The starting design was a 115-residue nanobody (VHH), modelled against a largely helical surface of a carrier domain-containing protein from Paenibacillus. It sat with framework residues, as well as all three complementarity-determining regions (CDRs), against the target. All structures and binding effects described here were computed, and none was measured.

Target sequence: MNKFELVQSIISKIMNVPVEKVTLESVKSDFEHWDSLNQLNLVMELEAIFNVSIPIDEIANIDSVESILHILNSIHN

Starting nanobody sequence: QLQLVESGGGLVQAGGSMRLSCAASRNIDDYILGWHRQAPGKQRELVAKIAGGGTNYADSVKGRFTISRDNTKNTVYLQMNSLKVEDTAVYYCAAYDADDDESYWGQGTQVTVSS

Predicted starting complex, target first:
């Protein structure tokens, strides 16, 4: 799976939505269950799946599929 | 506003150990807490972080550094063992509060590892 497909699966699991509801244009406000607890769960799952450590000042920037992909690309560079 | 104050830094010989402390001005149960460091001329980098569900470490410190927390004292710790000259940096305590979607930073504490 490519990065988008992995992010799509993670968000689908954590936010309890069908995977097809998660698109490149999806933002935090599109998901009822994207709350404070699931923000933390999302960070931990992204770190586990991508084997990365997300800096604490980047966590607040996680607010959309696009922002997640940007952060993952910057860490892997 | 959450305030974070680091302590415990200083000079240590390579191979030695040091423990950093970060005191928070209020309850820390619901935060992601951690340590970053910035060496001279380098970008700031994550060292370790801890949340209710677990810990995460930079590859460069795995097996040598341990993050822990004492919620009764609102304090997070970084135990640094087997220190190397390349661990020399200013170490910053940081926290993320998911409820206000903000990060908070301490002033930093200098760690200098001499050969």
């Amino acid at each position: 799976m490519n990065k988008f497909e992995l992010v799509q699966s993670i968000i689908s699991k954590i936010m309890n939505v069908p995977v097809e509801k998660v698109t490149l244009e999806s933002v935090k406000s599109d998901f009822e269950h994207w709350d404070s607890l699931n923000q933390l769960n999302l960070v931990m799952e992204l770190e586990a799946i991508f084997n990365v450590s997300i800096p604490i000042d980047e966590i607040a920037n996680i607010d959309s599929v696009e922002s997640i992909l940007h952060i993952l690309n910057s860490i892997h560079n | 506003q959450l305030q974070l104050v680091e302590s415990g830094g200083g000079l240590v010989q390579a191979g030695g150990s040091m423990r950093l402390s970060c005191a928070a001005s209020r309850n820390i149960d619901d935060y992601i807490l951690g340590w970053h460091r910035q060496a001279p001329g380098k970008q700031r980098e994550l060292v370790a972080k801890i949340a209710g569900g677990g810990t995460n470490y930079a590859d460069s410190v795995k097996g040598r550094f341990t993050i822990s927390r004492d919620n009764t004292k609102n304090t997070v710790y970084l135990q640094m063992n087997s220190l190397k000259v390349e661990d020399t940096a200013v170490y910053y305590c940081a926290a993320y509060d998911a409820d206000d979607d903000e990060s908070y930073w301490g002033q930093g504490t200098q760690v200098t590892v001499s050969s």

Residues are numbered sequentially along each chain, not by an antibody scheme. Target Ile56 was surrounded by binder Ile32, His36, Lys49 and Ala94, while binder Tyr96 lay against target Gln39, Leu40, Ile59 and Ala60. Binder Lys49 and Arg44 formed salt bridges with target Glu47 and Asp57, respectively. Each variant was made from, and compared with, the best design up to that point, called the parent sequence.

The first variant combined Asn56 to Arg in CDR2 with Ser103 to Tyr in CDR3, and was predicted to bind more weakly. Binder Asn56 had hydrogen-bonded to target Ser53, and binder Ser103 had grazed target Ile56 and Asp57. Both replacements were larger, but the variant could not be placed reliably on the target, and neither substitution could be singled out.

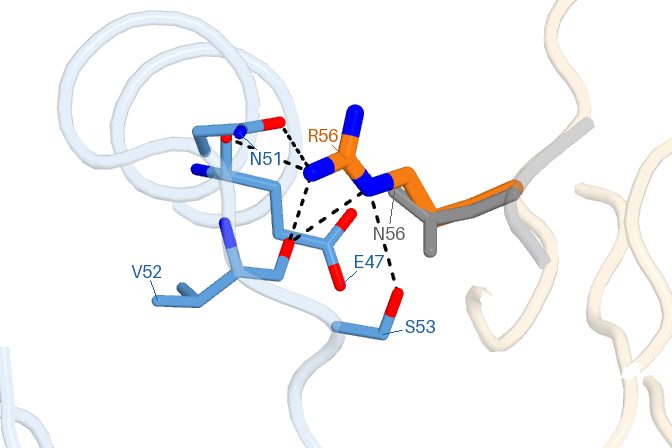
Binder Asn56 (gray, old side chain) to Arg (orange, new side chain), with target Glu47, Asn51, Val52 and Ser53 in blue. Here and below, any dashes link polar atoms that lie close in one sampled model; the text goes by what most predictions agree on, which may be fewer bonds.

Ala94 to Tyr and Ala98 to Ile, both in CDR3, were together predicted to impair binding severely. Ala94 had rested on target Ile56, while Ala98 had met target Ser36 and Leu40 and formed a backbone hydrogen bond to that serine. No dependable binding geometry emerged, possibly because one or both sites lacked room for so much added bulk.

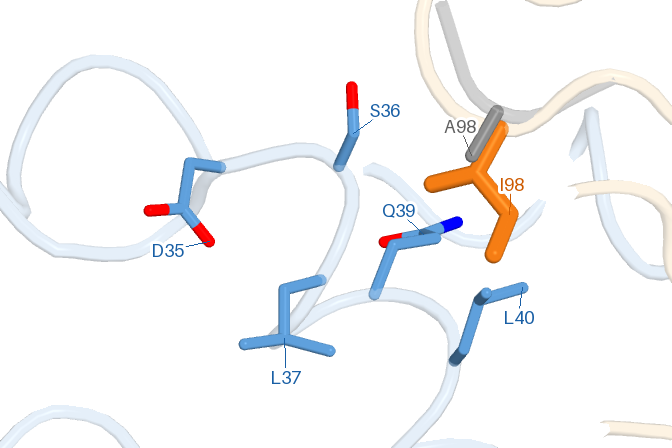
Binder Ala98 to Ile near target Ser36, Gln39 and Leu40, with the variant superimposed on the earlier design's pose.

With Asp30 to Asn in CDR1 and Asp101 to Lys in CDR3, the nanobody was predicted to bind more weakly. Asp30 had only brushed target Leu40, whereas Asp101 had lain against target Ala60. The pair removed two negative charges and added a positive one, but the modelled complex was too uncertain to show the consequences.

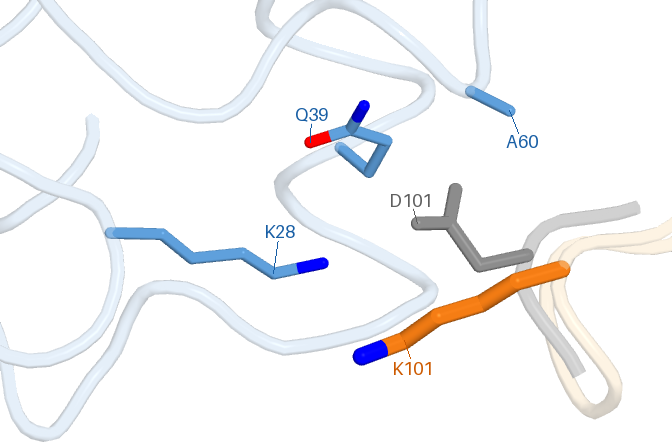
Binder Asp101 to Lys, shown with target Lys28, Gln39 and Ala60.

Ser103 to Arg was predicted to impair binding greatly. The serine had made only glancing contact with target Ile56 and Asp57. Although arginine can pair with aspartate, this variant had no well-defined position on the target, suggesting that a long side chain was hard to accommodate here.

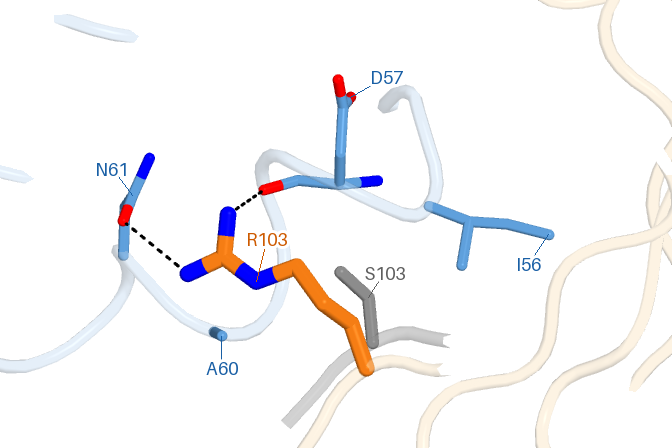
Binder Ser103 to Arg, beside target Ile56, Asp57, Ala60 and Asn61.

Asp30 to Asn, made alone, left predicted binding essentially unchanged, and the starting design remained the parent sequence. Either residue only skimmed target Leu40, so the charge appeared to matter little. By inference, Asp101 to Lys was the likelier cause of the loss when the two were combined.

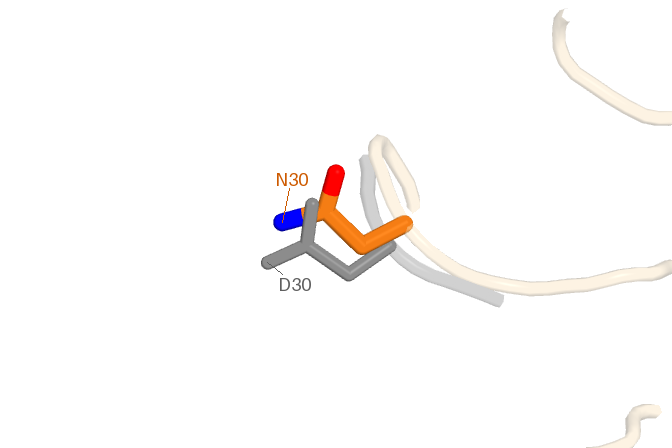
Binder Asp30 to Asn, with no target residue near enough to be drawn.

Gly53 to Trp in CDR2 was predicted to improve binding and entered the parent sequence. Glycine had scarcely reached target Met44, whereas tryptophan lay across target Leu40, Val43 and Met44 and hydrogen-bonded to Glu47. The indole probably helped by covering a hydrophobic patch on this helix while offering its NH to the neighbouring carboxylate. Elsewhere, binder Asp101 gained a salt bridge to target Lys28. Binder Ile32 and Tyr96 lost their packing against target Ile56 and Gln39, respectively, and binder Asp99 lost its hydrogen bond to target Ser36.

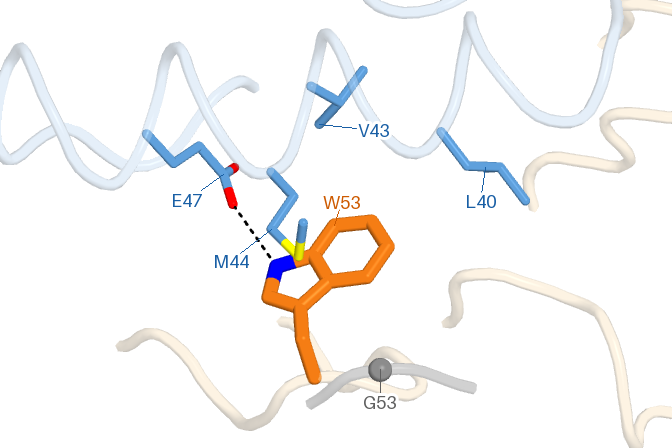
Binder Gly53 to Trp, with target Leu40, Val43, Met44 and Glu47.

The variant carrying Ser103 to Tyr alone was predicted to bind far more weakly. A bulky ring replaced the serine that had lightly touched target Ile56 and Asp57, and the new contacts could not be assigned. Together with the arginine result, this suggested that space at position 103 was limited.

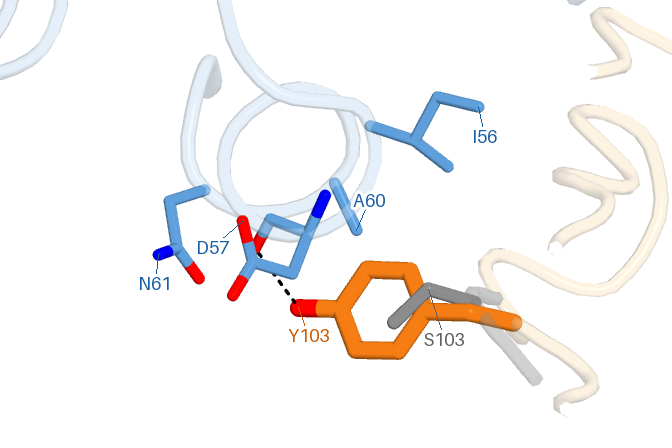
Binder Ser103 to Tyr, beside target Ile56, Asp57, Ala60 and Asn61.

Asp99 to Thr in CDR3 made no appreciable difference to predicted binding and was not retained. In this parent sequence the aspartate had only marginal contact with target Ser36, as did the threonine that replaced it. There was apparently little interaction left to lose.

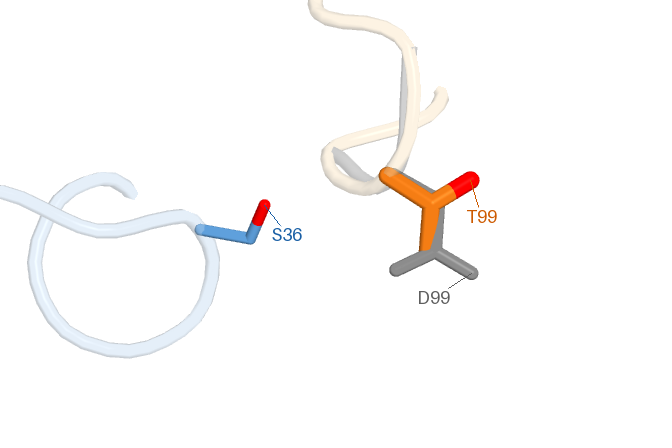
Binder Asp99 to Thr, shown with target Ser36.

Changing Ala98 to Tyr was predicted to impair binding sharply. The alanine had fitted against target Ser36 and Leu40, and the variant yielded no trustworthy arrangement of the two proteins. An aromatic ring may have prevented this part of CDR3 from approaching the helix as closely as a methyl group allowed.

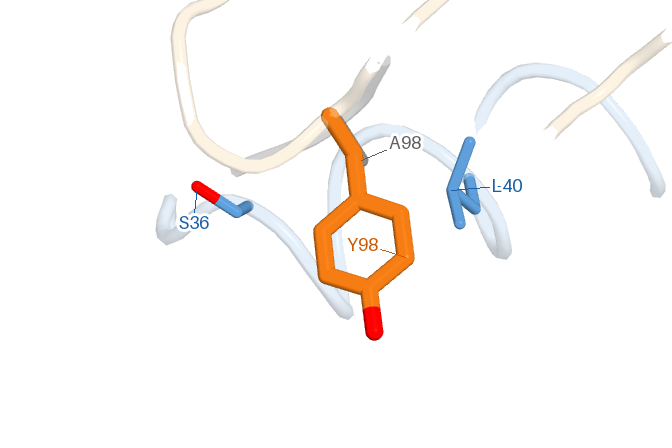
Binder Ala98 to Tyr, next to target Ser36 and Leu40.

Trp53 to Met, paired with Asp101 to Trp, gave a variant predicted to bind much more weakly. Methionine kept none of the indole's interactions with target Leu40, Val43, Met44 and Glu47. Binder Trp101 lay against target Lys28, Asp35, Ser36 and Gln39, but the salt bridge to Lys28 and the contact with Ala60 were gone. Binder Ile32 regained contact with target Ile56. The new packing apparently did not offset the losses, although the cost could not be divided between the substitutions.

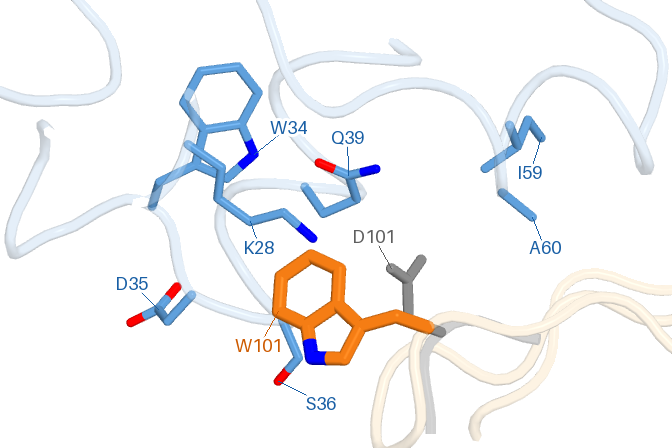
Binder Asp101 to Trp, among target residues including Lys28, Asp35, Ser36 and Gln39.

Asn56 to Leu was predicted to impair binding markedly. The asparagine had both touched and hydrogen-bonded to target Ser53. Leucine is similar in size but has no polar side-chain group, so loss of hydrogen bonding was a plausible cause, though the variant's own contacts remained uncertain.

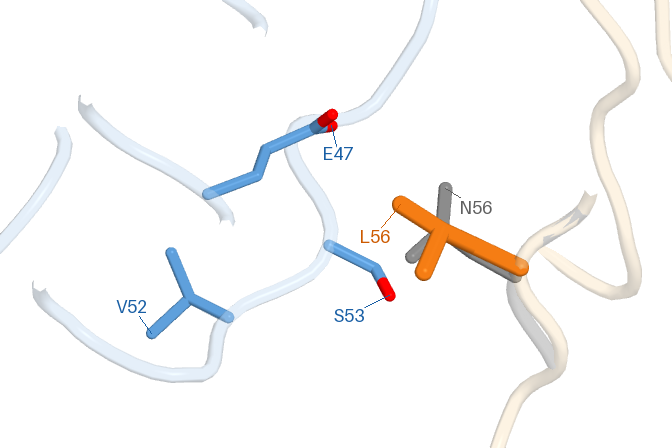
Binder Asn56 to Leu, with target Glu47, Val52 and Ser53.

A variant joining Gly34 to Phe in CDR1 with Asp101 to Glu was predicted to bind far more weakly. Binder Gly34 had just reached target Ile56, and binder Asp101 had engaged target Lys28 and Ala60. Phenylalanine might have crowded the centre of the interface, or the longer glutamate might have misplaced its charge. Without a reliable structure or separate variants, these possibilities could not be distinguished.

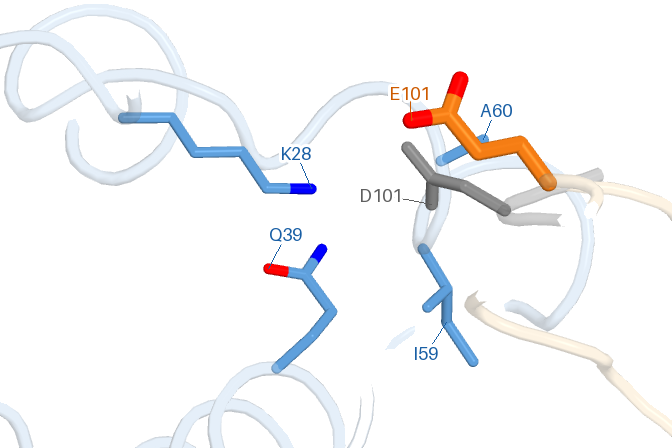
Binder Asp101 to Glu, near target Lys28, Gln39, Ile59 and Ala60.

With Ala94 to Val, the nanobody was predicted to bind more tightly, and this variant became the parent sequence. Valine kept the contact with target Ile56, and Leu46 in the binder framework now met that isoleucine too. A modest gain in aliphatic volume probably made the enclosure snugger, whereas the tyrosine tried earlier in a pair may have been too large.

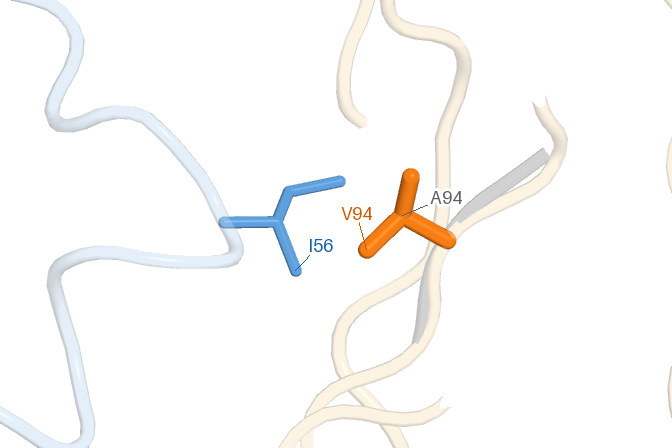
Binder Ala94 to Val, beside target Ile56.

Tyr96 to Met in CDR3 was predicted to impair binding severely. The tyrosine had spanned target Leu40, Ile59 and Ala60, and no convincing placement was found for the variant. A flexible methionine, though hydrophobic, presumably could not replace the broad, rigid surface of the ring.

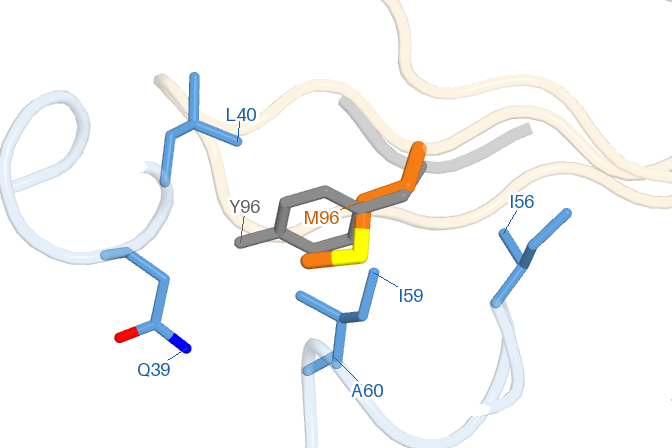
Binder Tyr96 to Met near target Leu40, Ile59 and Ala60, with the variant superimposed on the earlier design's pose.

The Trp53 to Ile variant was predicted to bind much more weakly. Isoleucine made no persistent contact with the target, giving up the packing against Leu40, Val43 and Met44 and the hydrogen bond to Glu47. Methionine had also failed to engage from here, so the site appeared to need the reach and area of the indole as well as hydrophobicity.

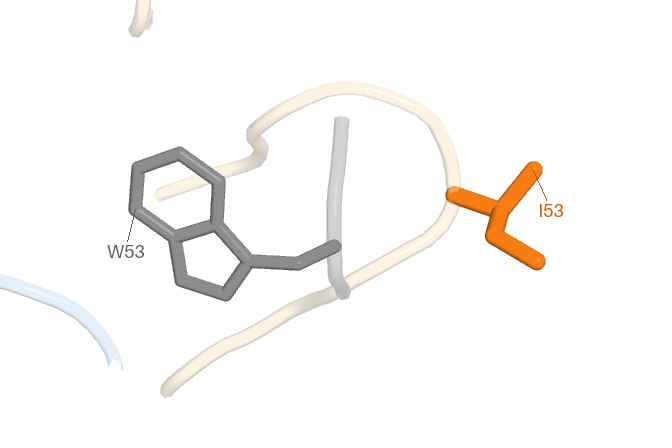
Binder Trp53 to Ile, with the old binder superimposed on the new pose and no target residue near enough to be drawn.

Changing Asp101 to Leu was predicted to impair binding greatly. The aspartate had paired with target Lys28 and rested against Ala60, and leucine offered a similar shape without the charge. Its contacts could not be established, but this result and the earlier lysine and tryptophan variants were consistent with a preference for a carboxylate here.

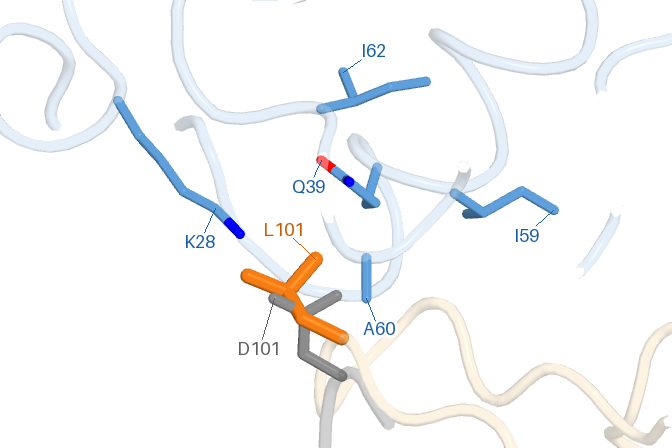
Binder Asp101 to Leu near target Lys28, Gln39 and Ala60, with the variant superimposed on the earlier design's pose.

Gly52 to Ser and Asn56 to Arg, both in CDR2, were together predicted to improve binding and were kept. Neither glycine nor serine at binder position 52 made lasting contact with the target. Where the asparagine had engaged only target Ser53, the arginine lay along target Glu47, Val52 and Ser53. It exchanged the Ser53 hydrogen bond for bonds to the backbone of Glu47 and Val52, and formed a salt bridge with Glu47. Binder Trp53, meanwhile, lost its contact with target Val43 and its hydrogen bond to Glu47. The contacts suggested a role for arginine, but an indirect effect of serine on the loop could not be excluded. Arginine had also appeared in the first variant, where its partner, Ser103 to Tyr, may have accounted for the loss.

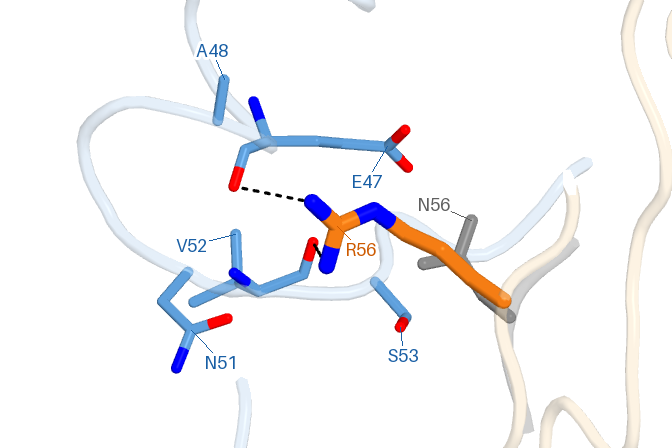
Binder Asn56 to Arg, with target Glu47, Ala48, Asn51, Val52 and Ser53.

This variant was the best design overall. It carried Gly52 to Ser, Gly53 to Trp, Asn56 to Arg and Ala94 to Val, had a confidently modelled interface, and was predicted to bind far more tightly than the starting design.

Final nanobody sequence: QLQLVESGGGLVQAGGSMRLSCAASRNIDDYILGWHRQAPGKQRELVAKIASWGTRYADSVKGRFTISRDNTKNTVYLQMNSLKVEDTAVYYCVAYDADDDESYWGQGTQVTVSS

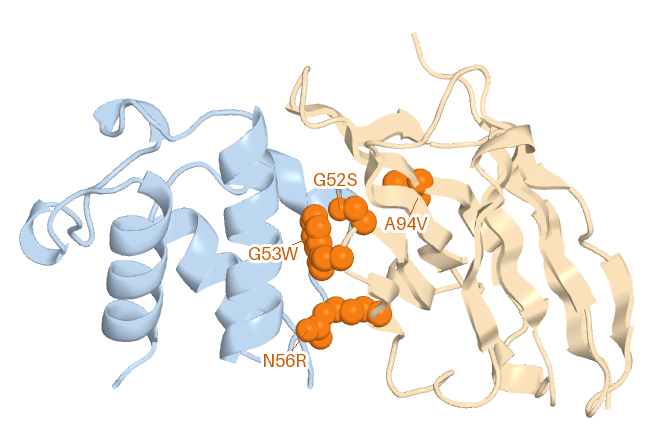
The whole final complex, with the target in pale blue, the binder in pale orange and side chains that differ from the start as orange spheres.

Overall, the predictions favored a binder that enclosed target Ile56 and covered the hydrophobic surface around target Leu40. Binder His36, Leu46, Lys49 and Val94 formed the enclosure, with a small branched side chain preferred at 94. Large aromatic residues suited the adjoining surface, where binder Trp53 covered target Leu40 and Met44, and binder Tyr96 covered target Leu40, Ile59 and Ala60. Around this core they favored complementary charges: binder Asp101 opposite target Lys28, and binder Arg56, introduced with Ser52, opposite target Glu47. Binder His36 and Lys49 also hydrogen-bonded to the target backbone, and Lys49 paired with target Glu47, although neither was varied.

The predictions disfavored replacing either aromatic residue with an aliphatic one, or placing leucine at binder position 56 or 101. They also disfavored bulky side chains at binder positions 98 and 103, where alanine and serine fared best. Binder positions 30 and 99 each tolerated a neutral polar replacement without predicted gain.